# Side-chain requirements of a nanobody directed at a HIRAN domain

The binder covered a surface of the *Clostridium* HIRAN domain-containing protein built mainly from strands and loops, where exposed aliphatic residues and the terminal phenylalanine lay among charged side chains. All structures and binding effects described here were computed, not measured.

Target sequence: MDKNKHFLINLDNGGGIIRHIKNGSLGLPFNDEIYLLTVKVSGIKYYLEELSTKIKHKDKIILIREPENKYDKYAISVLNVKNEKIGYVPRDKNKIFSRIMDGGKVLTGEIRFIETYENGIDEIWIKIIMKDF

Starting nanobody: QWQLVESGGGLVQAGGSLRLSCTASGFPVSMIVMGWYRQTAGNEREWVAFIDDDGNTDYADSVEGRFTISRDNAKNTVYLQMNSLKPEDTAVYYCAALVGYRARSGDLGYWGQGTPVTVSS

Here is the predicted structure of the unmutated complex.
Amino acid sequence: MDKNKHFLINLDNGGGIIRHIKNGSLGLPFNDEIYLLTVKVSGIKYYLEELSTKIKHKDKIILIREPENKYDKYAISVLNVKNEKIGYVPRDKNKIFSRIMDGGKVLTGEIRFIETYENGIDEIWIKIIMKDF
Amino acid sequence: QWQLVESGGGLVQAGGSLRLSCTASGFPVSMIVMGWYRQTAGNEREWVAFIDDDGNTDYADSVEGRFTISRDNAKNTVYLQMNSLKPEDTAVYYCAALVGYRARSGDLGYWGQGTPVTVSS
Repeated sequence: MDKNKHFLINLDNGGGIIRHIKNGSLGLPFNDEIYLLTVKVSGIKYYLEELSTKIKHKDKIILIREPENKYDKYAISVLNVKNEKIGYVPRDKNKIFSRIMDGGKVLTGEIRFIETYENGIDEIWIKIIMKDF
Repeated sequence: QWQLVESGGGLVQAGGSLRLSCTASGFPVSMIVMGWYRQTAGNEREWVAFIDDDGNTDYADSVEGRFTISRDNAKNTVYLQMNSLKPEDTAVYYCAALVGYRARSGDLGYWGQGTPVTVSS
């Protein structure tokens, strides 16, 4: 996925500047984000105690496609920005996201909310966002 | 193809400064979480700093107050300004775009080739 948006600005007052319409020297990047879905992160109980930082609302998360995962060819791991695994996108929802990523689109995300029970984190929910650039 | 190219490493005396640069092609650094990591021989890569797509930054405890991550969106470049360098900062420094594909679980996104930094006493 390599999309450069070029925006041509025509300042022609009578024809002389039309040749100036070359290339994106005047273009602003058209970069966009598309919200896809909020999902509960799977398997967090296996990873939470190893995290070096506390997870909080709006923390950025990283989605890493694992096409060579022996147990799930659609696996997508969820990491924090320090490269520490938090868990996985749930198996019942990961196929479409894996296909989007395999098609060359960048998926990112952030913590949407955290549920706690008796002083422990019970659920972590992430927004999944497609970056369109 | 996405590429990350680091530069600015070298030999410097303790107490000195260096500025590392990481220029990206194929994607805008402004839309991706970008990070710096470092690695010494025989060890795993250690996180140093990140800058996210909203411009928030954070640092490892060992470098906080001495290092500053920043970016120039027009040049599609991320910087690591390293001040008050110590011999323990000696490492190969890697820029990373924290997205994408990995062949193995736990690996992050796209990485540059690395730029070595040596801090002499």

Numbering is sequential along each chain and follows no antibody scheme. Each variant was built on the reference, the best design up to that point, and its mutations were kept only if it displaced that reference.

## CDR1 and the CDR3 loop

Placed in the starting nanobody, p.Ile32Phe/p.Tyr101Ser/p.Ala103Gly/p.Leu108Tyr shifted predicted binding favorably. In CDR1, Ile32 had reached only target Phe133, whereas Phe32 also met Val106, Thr108 and Lys131, suggesting that the ring filled this patch better. In CDR3, Tyr108 exchanged target Leu79 for Ile62, Gly103 grazed the surface, and Ser101 gave up the tyrosine's contacts, including a hydrogen bond to target Asp102. The binder moved, and its Gly100 lost a backbone bond to target Arg65. No single mutation could be credited, and all four entered the reference.

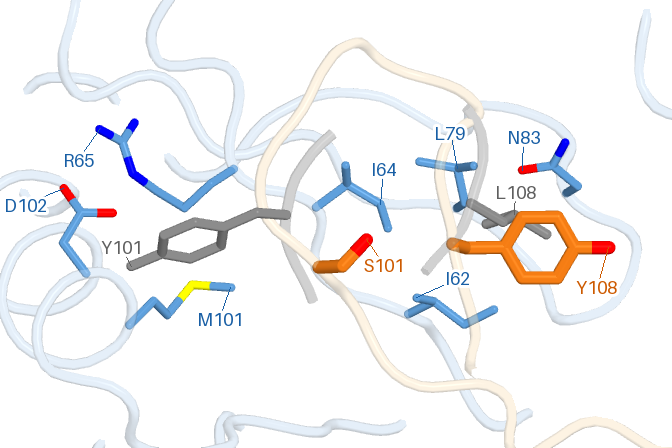
Mutations p.Leu108Tyr/p.Tyr101Ser, with old side chains gray, new ones orange, and target residues including Ile62, Asn83 and Asp102 blue. Only one of the repeated predictions is pictured each time, with dashes for its possible hydrogen bonds; the description keeps to bonds found in a majority of the models.

Incorporating p.Pro28Lys/p.Phe50Ser/p.Ser101Leu/p.Arg104Lys was predicted to reduce affinity sharply. Lys28 lost the proline's packing against target Asn31 and Phe133, and Ser50 in CDR2 scarcely reached target Val81, on which the phenylalanine had rested. Leu101 and Lys104 made only glancing contacts. Gains elsewhere in CDR3 apparently could not replace the lost packing.

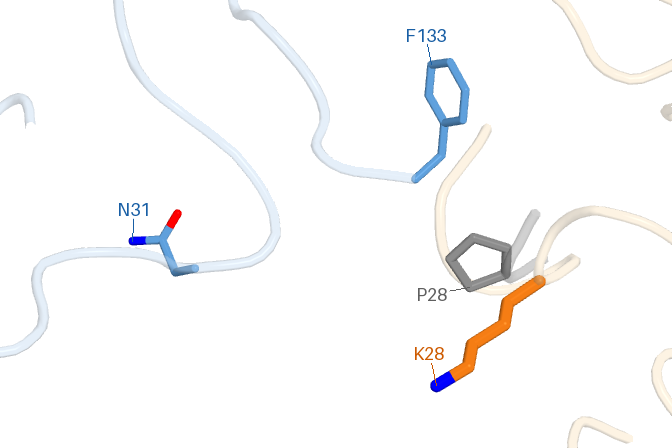
Mutation p.Pro28Lys beside target Asn31 and Phe133.

The modelled effect of p.Pro28Phe/p.Met31His/p.Ser105Arg on binding was strongly detrimental. Binder Pro28 and Met31 had both lain against target Asn31 and Phe133, while Ser105 was peripheral. The variant could not be placed reliably, so a poor fit of the two new rings remained conjecture.

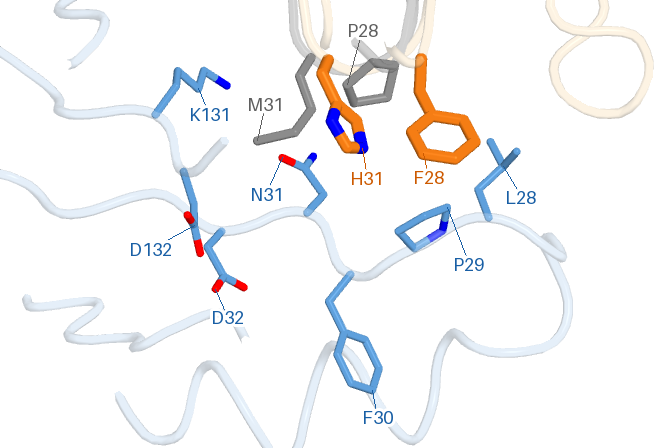
Mutations p.Met31His/p.Pro28Phe near target Phe30, Asn31, Asp32 and Lys131.

In the reference, p.Ser101Phe/p.Gly103Ala/p.Tyr108Leu shifted computed binding very unfavorably. Leu108 kept target Ile62 and Asn83 but lost Ile64, Phe101 only brushed the surface, and Ala103 found no stable partner. Binder Arg102 gained a hydrogen bond to the backbone of target Asp102, seemingly too little to offset the two reversions and the added ring.

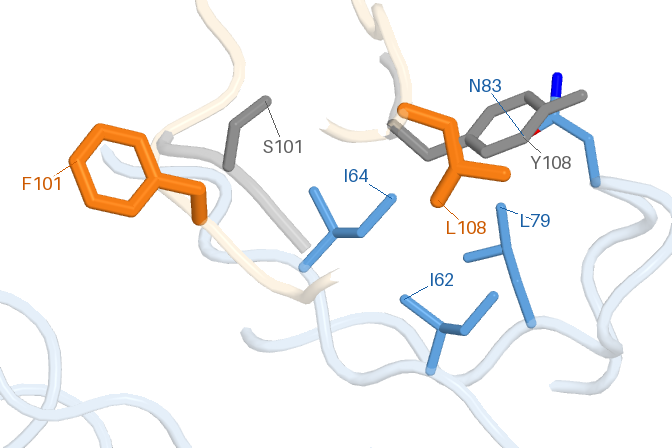
Mutations p.Tyr108Leu/p.Ser101Phe with target Ile62, Ile64, Leu79 and Asn83.

Introducing p.Leu98Val/p.Arg102Val/p.Arg104His was expected to boost affinity. Val102 traded a salt bridge with target Asp102 for packing against Gly104 and Val106, and Val98 added target Val81 to the existing Ile62 contact. His104 stayed marginal, and framework Tyr37 lost a hydrogen bond to the backbone of target Val81. Compact nonpolar contacts may have been worth more than an ion pair, which must compete with water. The three mutations were carried forward together.

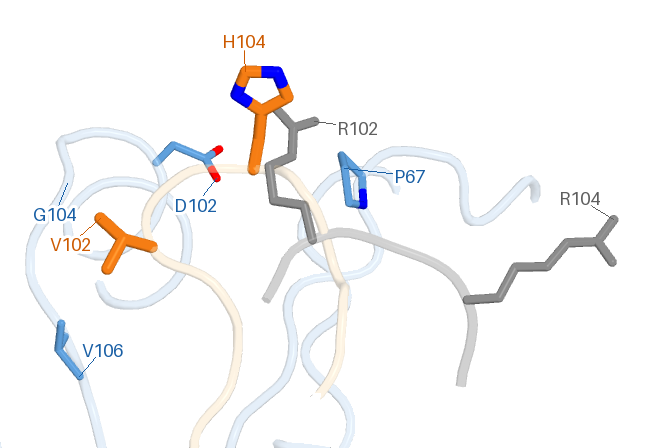
Mutations p.Arg102Val/p.Arg104His near target Pro67, Asp102, Gly104 and Val106, with the old binder laid onto the new pose.

## The CDR3 flanks and the aliphatic surface

The predicted effect of p.Phe27Thr/p.Phe32Leu/p.Val99Trp/p.Tyr108Asn was severely detrimental. Three aromatic binder residues were removed: Phe27 and Phe32 from target Phe133, and Tyr108 from target Ile62, Ile64 and Asn83. A bulky tryptophan also replaced the lightly engaged Val99. Either lost packing or crowding could have been responsible, but no dependable complex emerged to distinguish them.

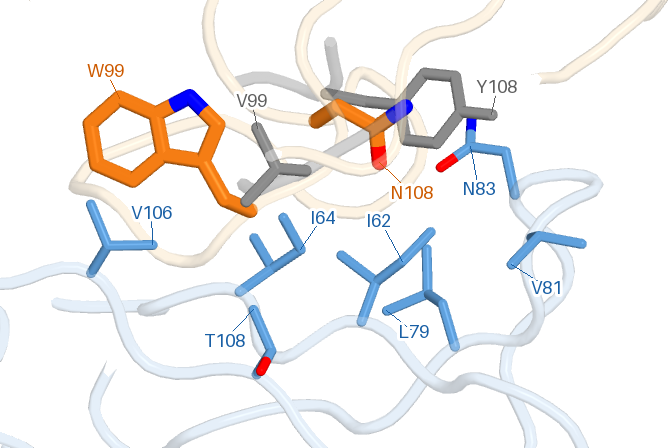
Mutations p.Tyr108Asn/p.Val99Trp among target Ile62, Ile64, Asn83 and Val106.

Added to the reference, p.Val98Leu/p.His104Pro shifted modelled binding far in the unfavorable direction. Leu98 held target Ile62 but lost Val81, Pro104 made no lasting contact, and the binder changed position. The longer leucine may have fitted less well than the β-branched valine, although this pair alone could not separate its effect from that of the proline.

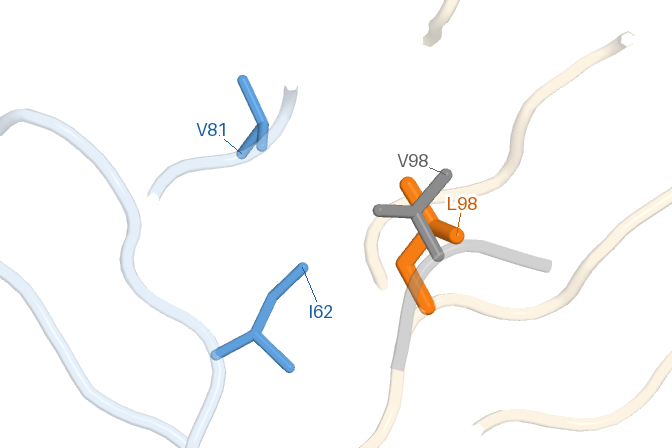
Mutation p.Val98Leu with target Ile62 and Val81.

Incorporating p.Pro28Met/p.Val99Tyr/p.Gly106Phe/p.Tyr108Ala greatly reduced predicted affinity. Met28 and Ala108 disengaged, Tyr99 met target Val106, and Phe106 skimmed the surface. The repositioned binder gained a salt bridge to target Lys82 and a backbone bond to Arg65, but its Trp2, Phe27 and Met31 lost target Val106, Phe133 and Lys131, respectively. The new polar bonds appeared to be a poor exchange for that packing.

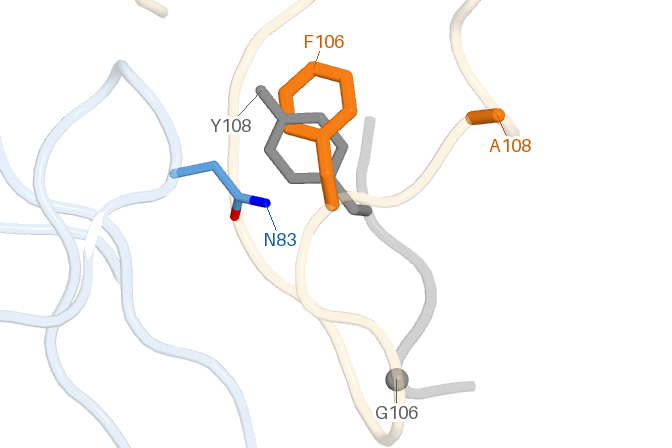
Mutations p.Tyr108Ala/p.Gly106Phe near target Asn83, with the old binder laid onto the new pose.

## The CDR3 apex

The computed effect of p.His104Pro/p.Gly109Ala on binding was favorable. Pro104 now rested against target Asp102, which the histidine had only grazed. Ala109 had no stable target contact, and binder Tyr108 lost target Ile64. The contacts explained little, but both mutations restrict backbone freedom and may have steadied the loop. Both joined the reference. Since proline was acceptable here, the earlier loss more probably arose from Leu98 or its pairing with Pro104.

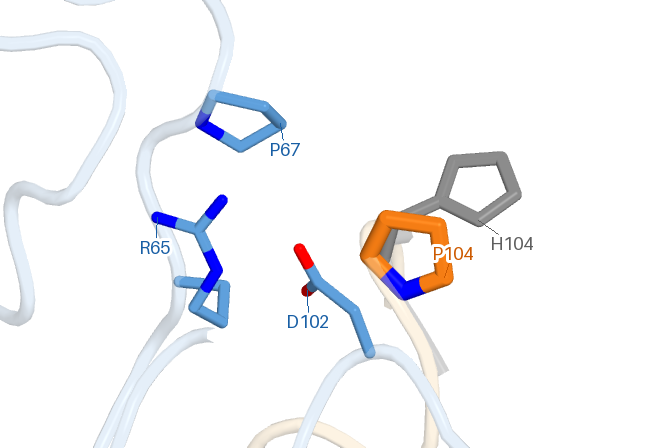
Mutation p.His104Pro beside target Arg65, Pro67 and Asp102.

In this reference, p.Phe27Leu/p.Pro28Leu/p.Ser101Arg caused a large unfavorable shift in predicted binding. Binder Ser101 had by now settled against target Ile64 and Arg65, hydrogen bonding to the backbones of Leu63 and Arg65. Arginine was plausibly too long for that site, but two CDR1 partners of target Phe133 changed as well, and the variant's placement was uncertain.

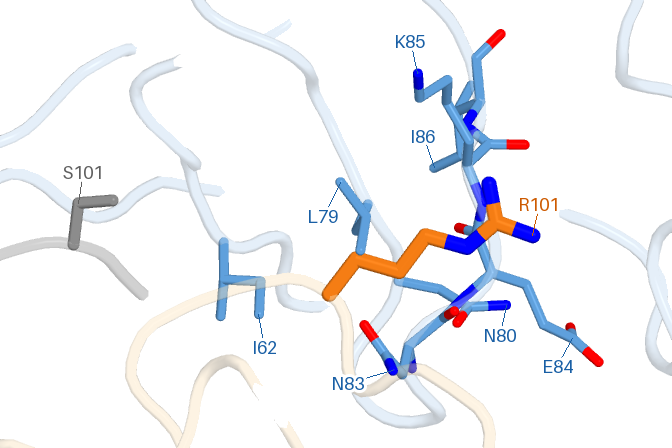
Mutation p.Ser101Arg near target Ile62, Leu79 and Asn83, with the variant laid onto the earlier pose.

Introducing p.Gly103Tyr/p.Asp107Met was expected to reduce affinity. Gly103 had formed a backbone hydrogen bond with target Met101. Tyr103 instead lay against target Asp102 and Gly104, while binder Pro104 lost Asp102 and Met107 found no partner. Glycine may have allowed a closer backbone approach to this helix.

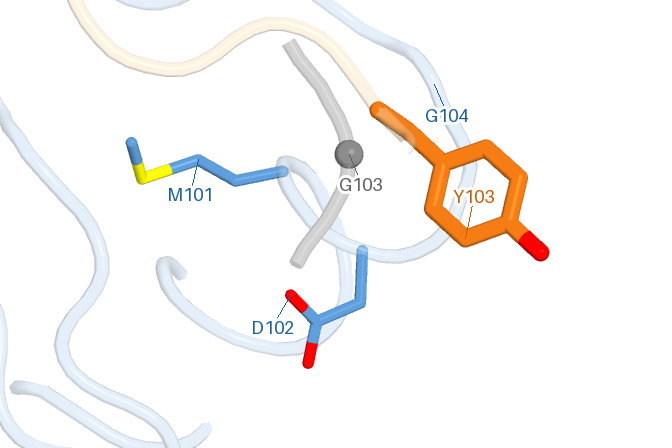
Mutation p.Gly103Tyr with target Met101, Asp102 and Gly104.

## CDR2 and the adjoining CDR1 contacts

The modelled effect of p.Val33Tyr/p.Asp52Glu/p.Ser101Trp was strongly detrimental. Binder Val33 and Asp52 had both contacted target Lys60, and Ser101 had lain along the target backbone. Each mutation enlarged a residue already in contact, so crowding was plausible, though no trustworthy pose was available to confirm it.

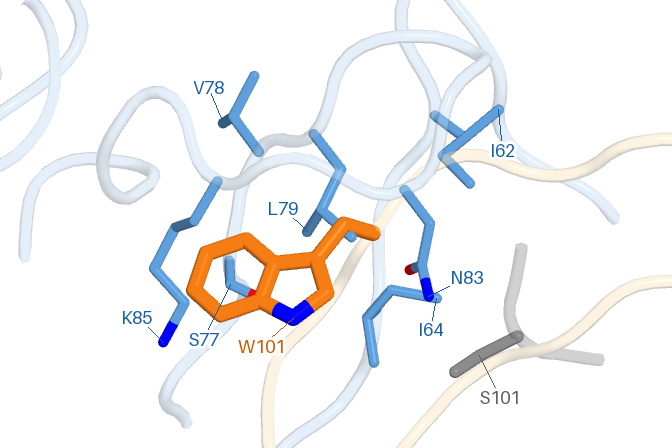
Mutation p.Ser101Trp near target Ile62, Ile64 and Leu79, with the variant laid onto the earlier pose.

Placed in the reference, p.Asp54Phe/p.Val99Leu shifted computed binding unfavorably. Phe54 lost the salt bridge to target Lys60 and made little contact in return, while Leu99 remained as loosely engaged as the valine. The bridge seemed to outweigh any repulsion between binder Asp54 and target Glu110.

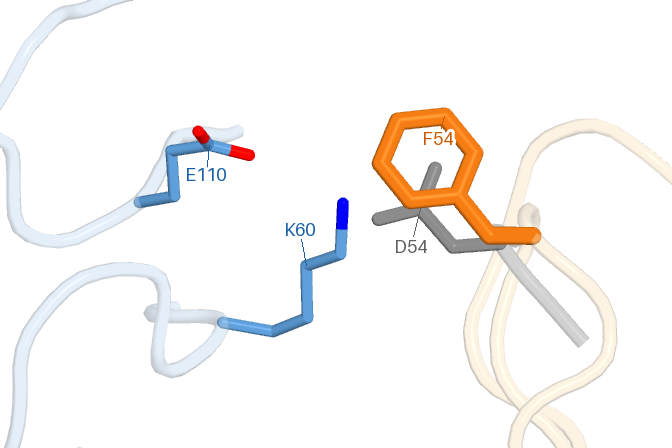
Mutation p.Asp54Phe with target Lys60 and Glu110.

Incorporating p.Met31Gln/p.Asp52Glu lowered predicted affinity steeply. Gln31 gained hydrogen bonds to target Asp32 and Lys131 but lost the methionine's packing on Asn31, Lys131 and Phe133. Glu52 left target Lys60, and the salt bridge from binder Asp54 also disappeared. This suggested that nonpolar surface mattered at position 31, or that preserving charge without preserving length was insufficient at 52, or both.

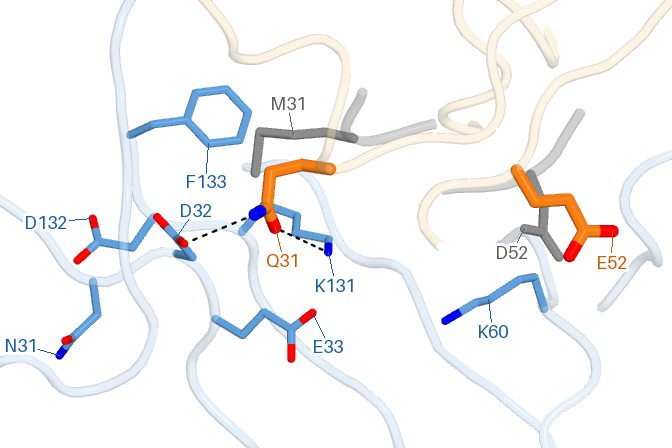
Mutations p.Met31Gln/p.Asp52Glu among target Asp32, Lys60, Lys131 and Phe133.

The expected effect of p.Pro28Leu/p.Asp58Glu on binding was detrimental. The longer Glu58 formed a salt bridge with target Lys82, but Leu28 lost target Asn31 and Phe133, and binder Met31 also parted from Asn31. Proline's compact, rigid ring may have both supplied packing and positioned CDR1.

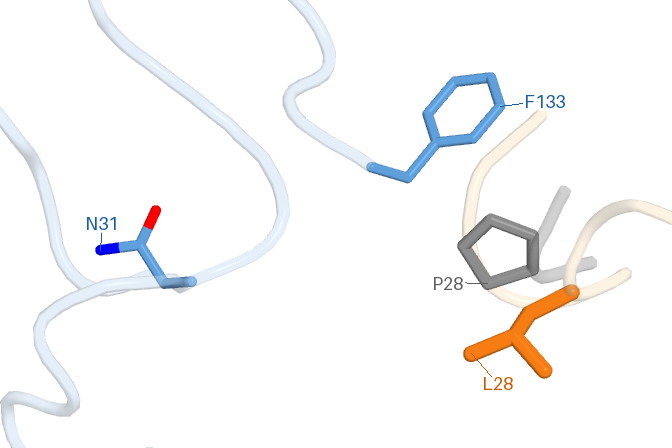
Mutation p.Pro28Leu beside target Asn31 and Phe133.

## The interface as a whole

The best design carried p.Ile32Phe/p.Leu98Val/p.Tyr101Ser/p.Arg102Val/p.Ala103Gly/p.Arg104Pro/p.Leu108Tyr/p.Gly109Ala. It was predicted to bind far better than the starting nanobody, through a confidently modelled interface.

Final sequence: QWQLVESGGGLVQAGGSLRLSCTASGFPVSMFVMGWYRQTAGNEREWVAFIDDDGNTDYADSVEGRFTISRDNAKNTVYLQMNSLKPEDTAVYYCAAVVGSVGPSGDYAYWGQGTPVTVSS

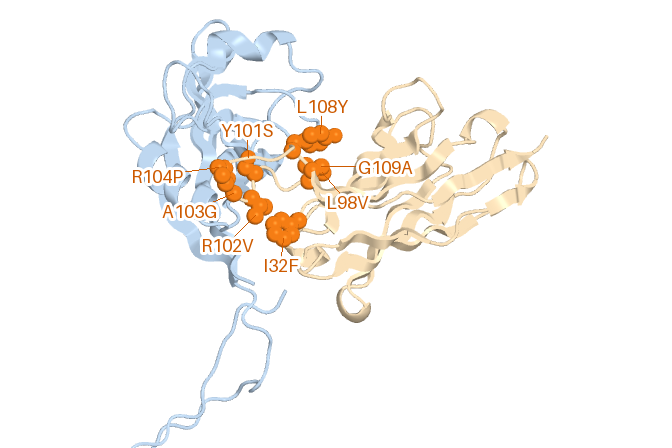
The final complex, with the target pale blue, the binder pale orange, and side chains differing from the start as orange spheres.

Because mutations always came in groups, preferences at single positions remained inferences. The predictions favored nonpolar cover over target Phe133 and its neighbors, supplied by binder Trp2, Phe27, Pro28, Met31 and Phe32. Around target Ile62, Val81 and Asn83, they favored aromatic residues at binder positions 50 and 108 with a compact valine at 98. In CDR3, small Ser101 and Gly103 bonded to the target backbone, while Val102 and Pro104 added packing. The short acidic side chains of binder Asp52, Asp53 and Asp54 suited target Lys60, with Asp53 also reaching Lys131.

The predictions disfavored variants that replaced binder Pro28, enlarged positions 52, 99, 101 or 103, removed the interface aromatics, or gained polar bonds at the expense of established nonpolar packing.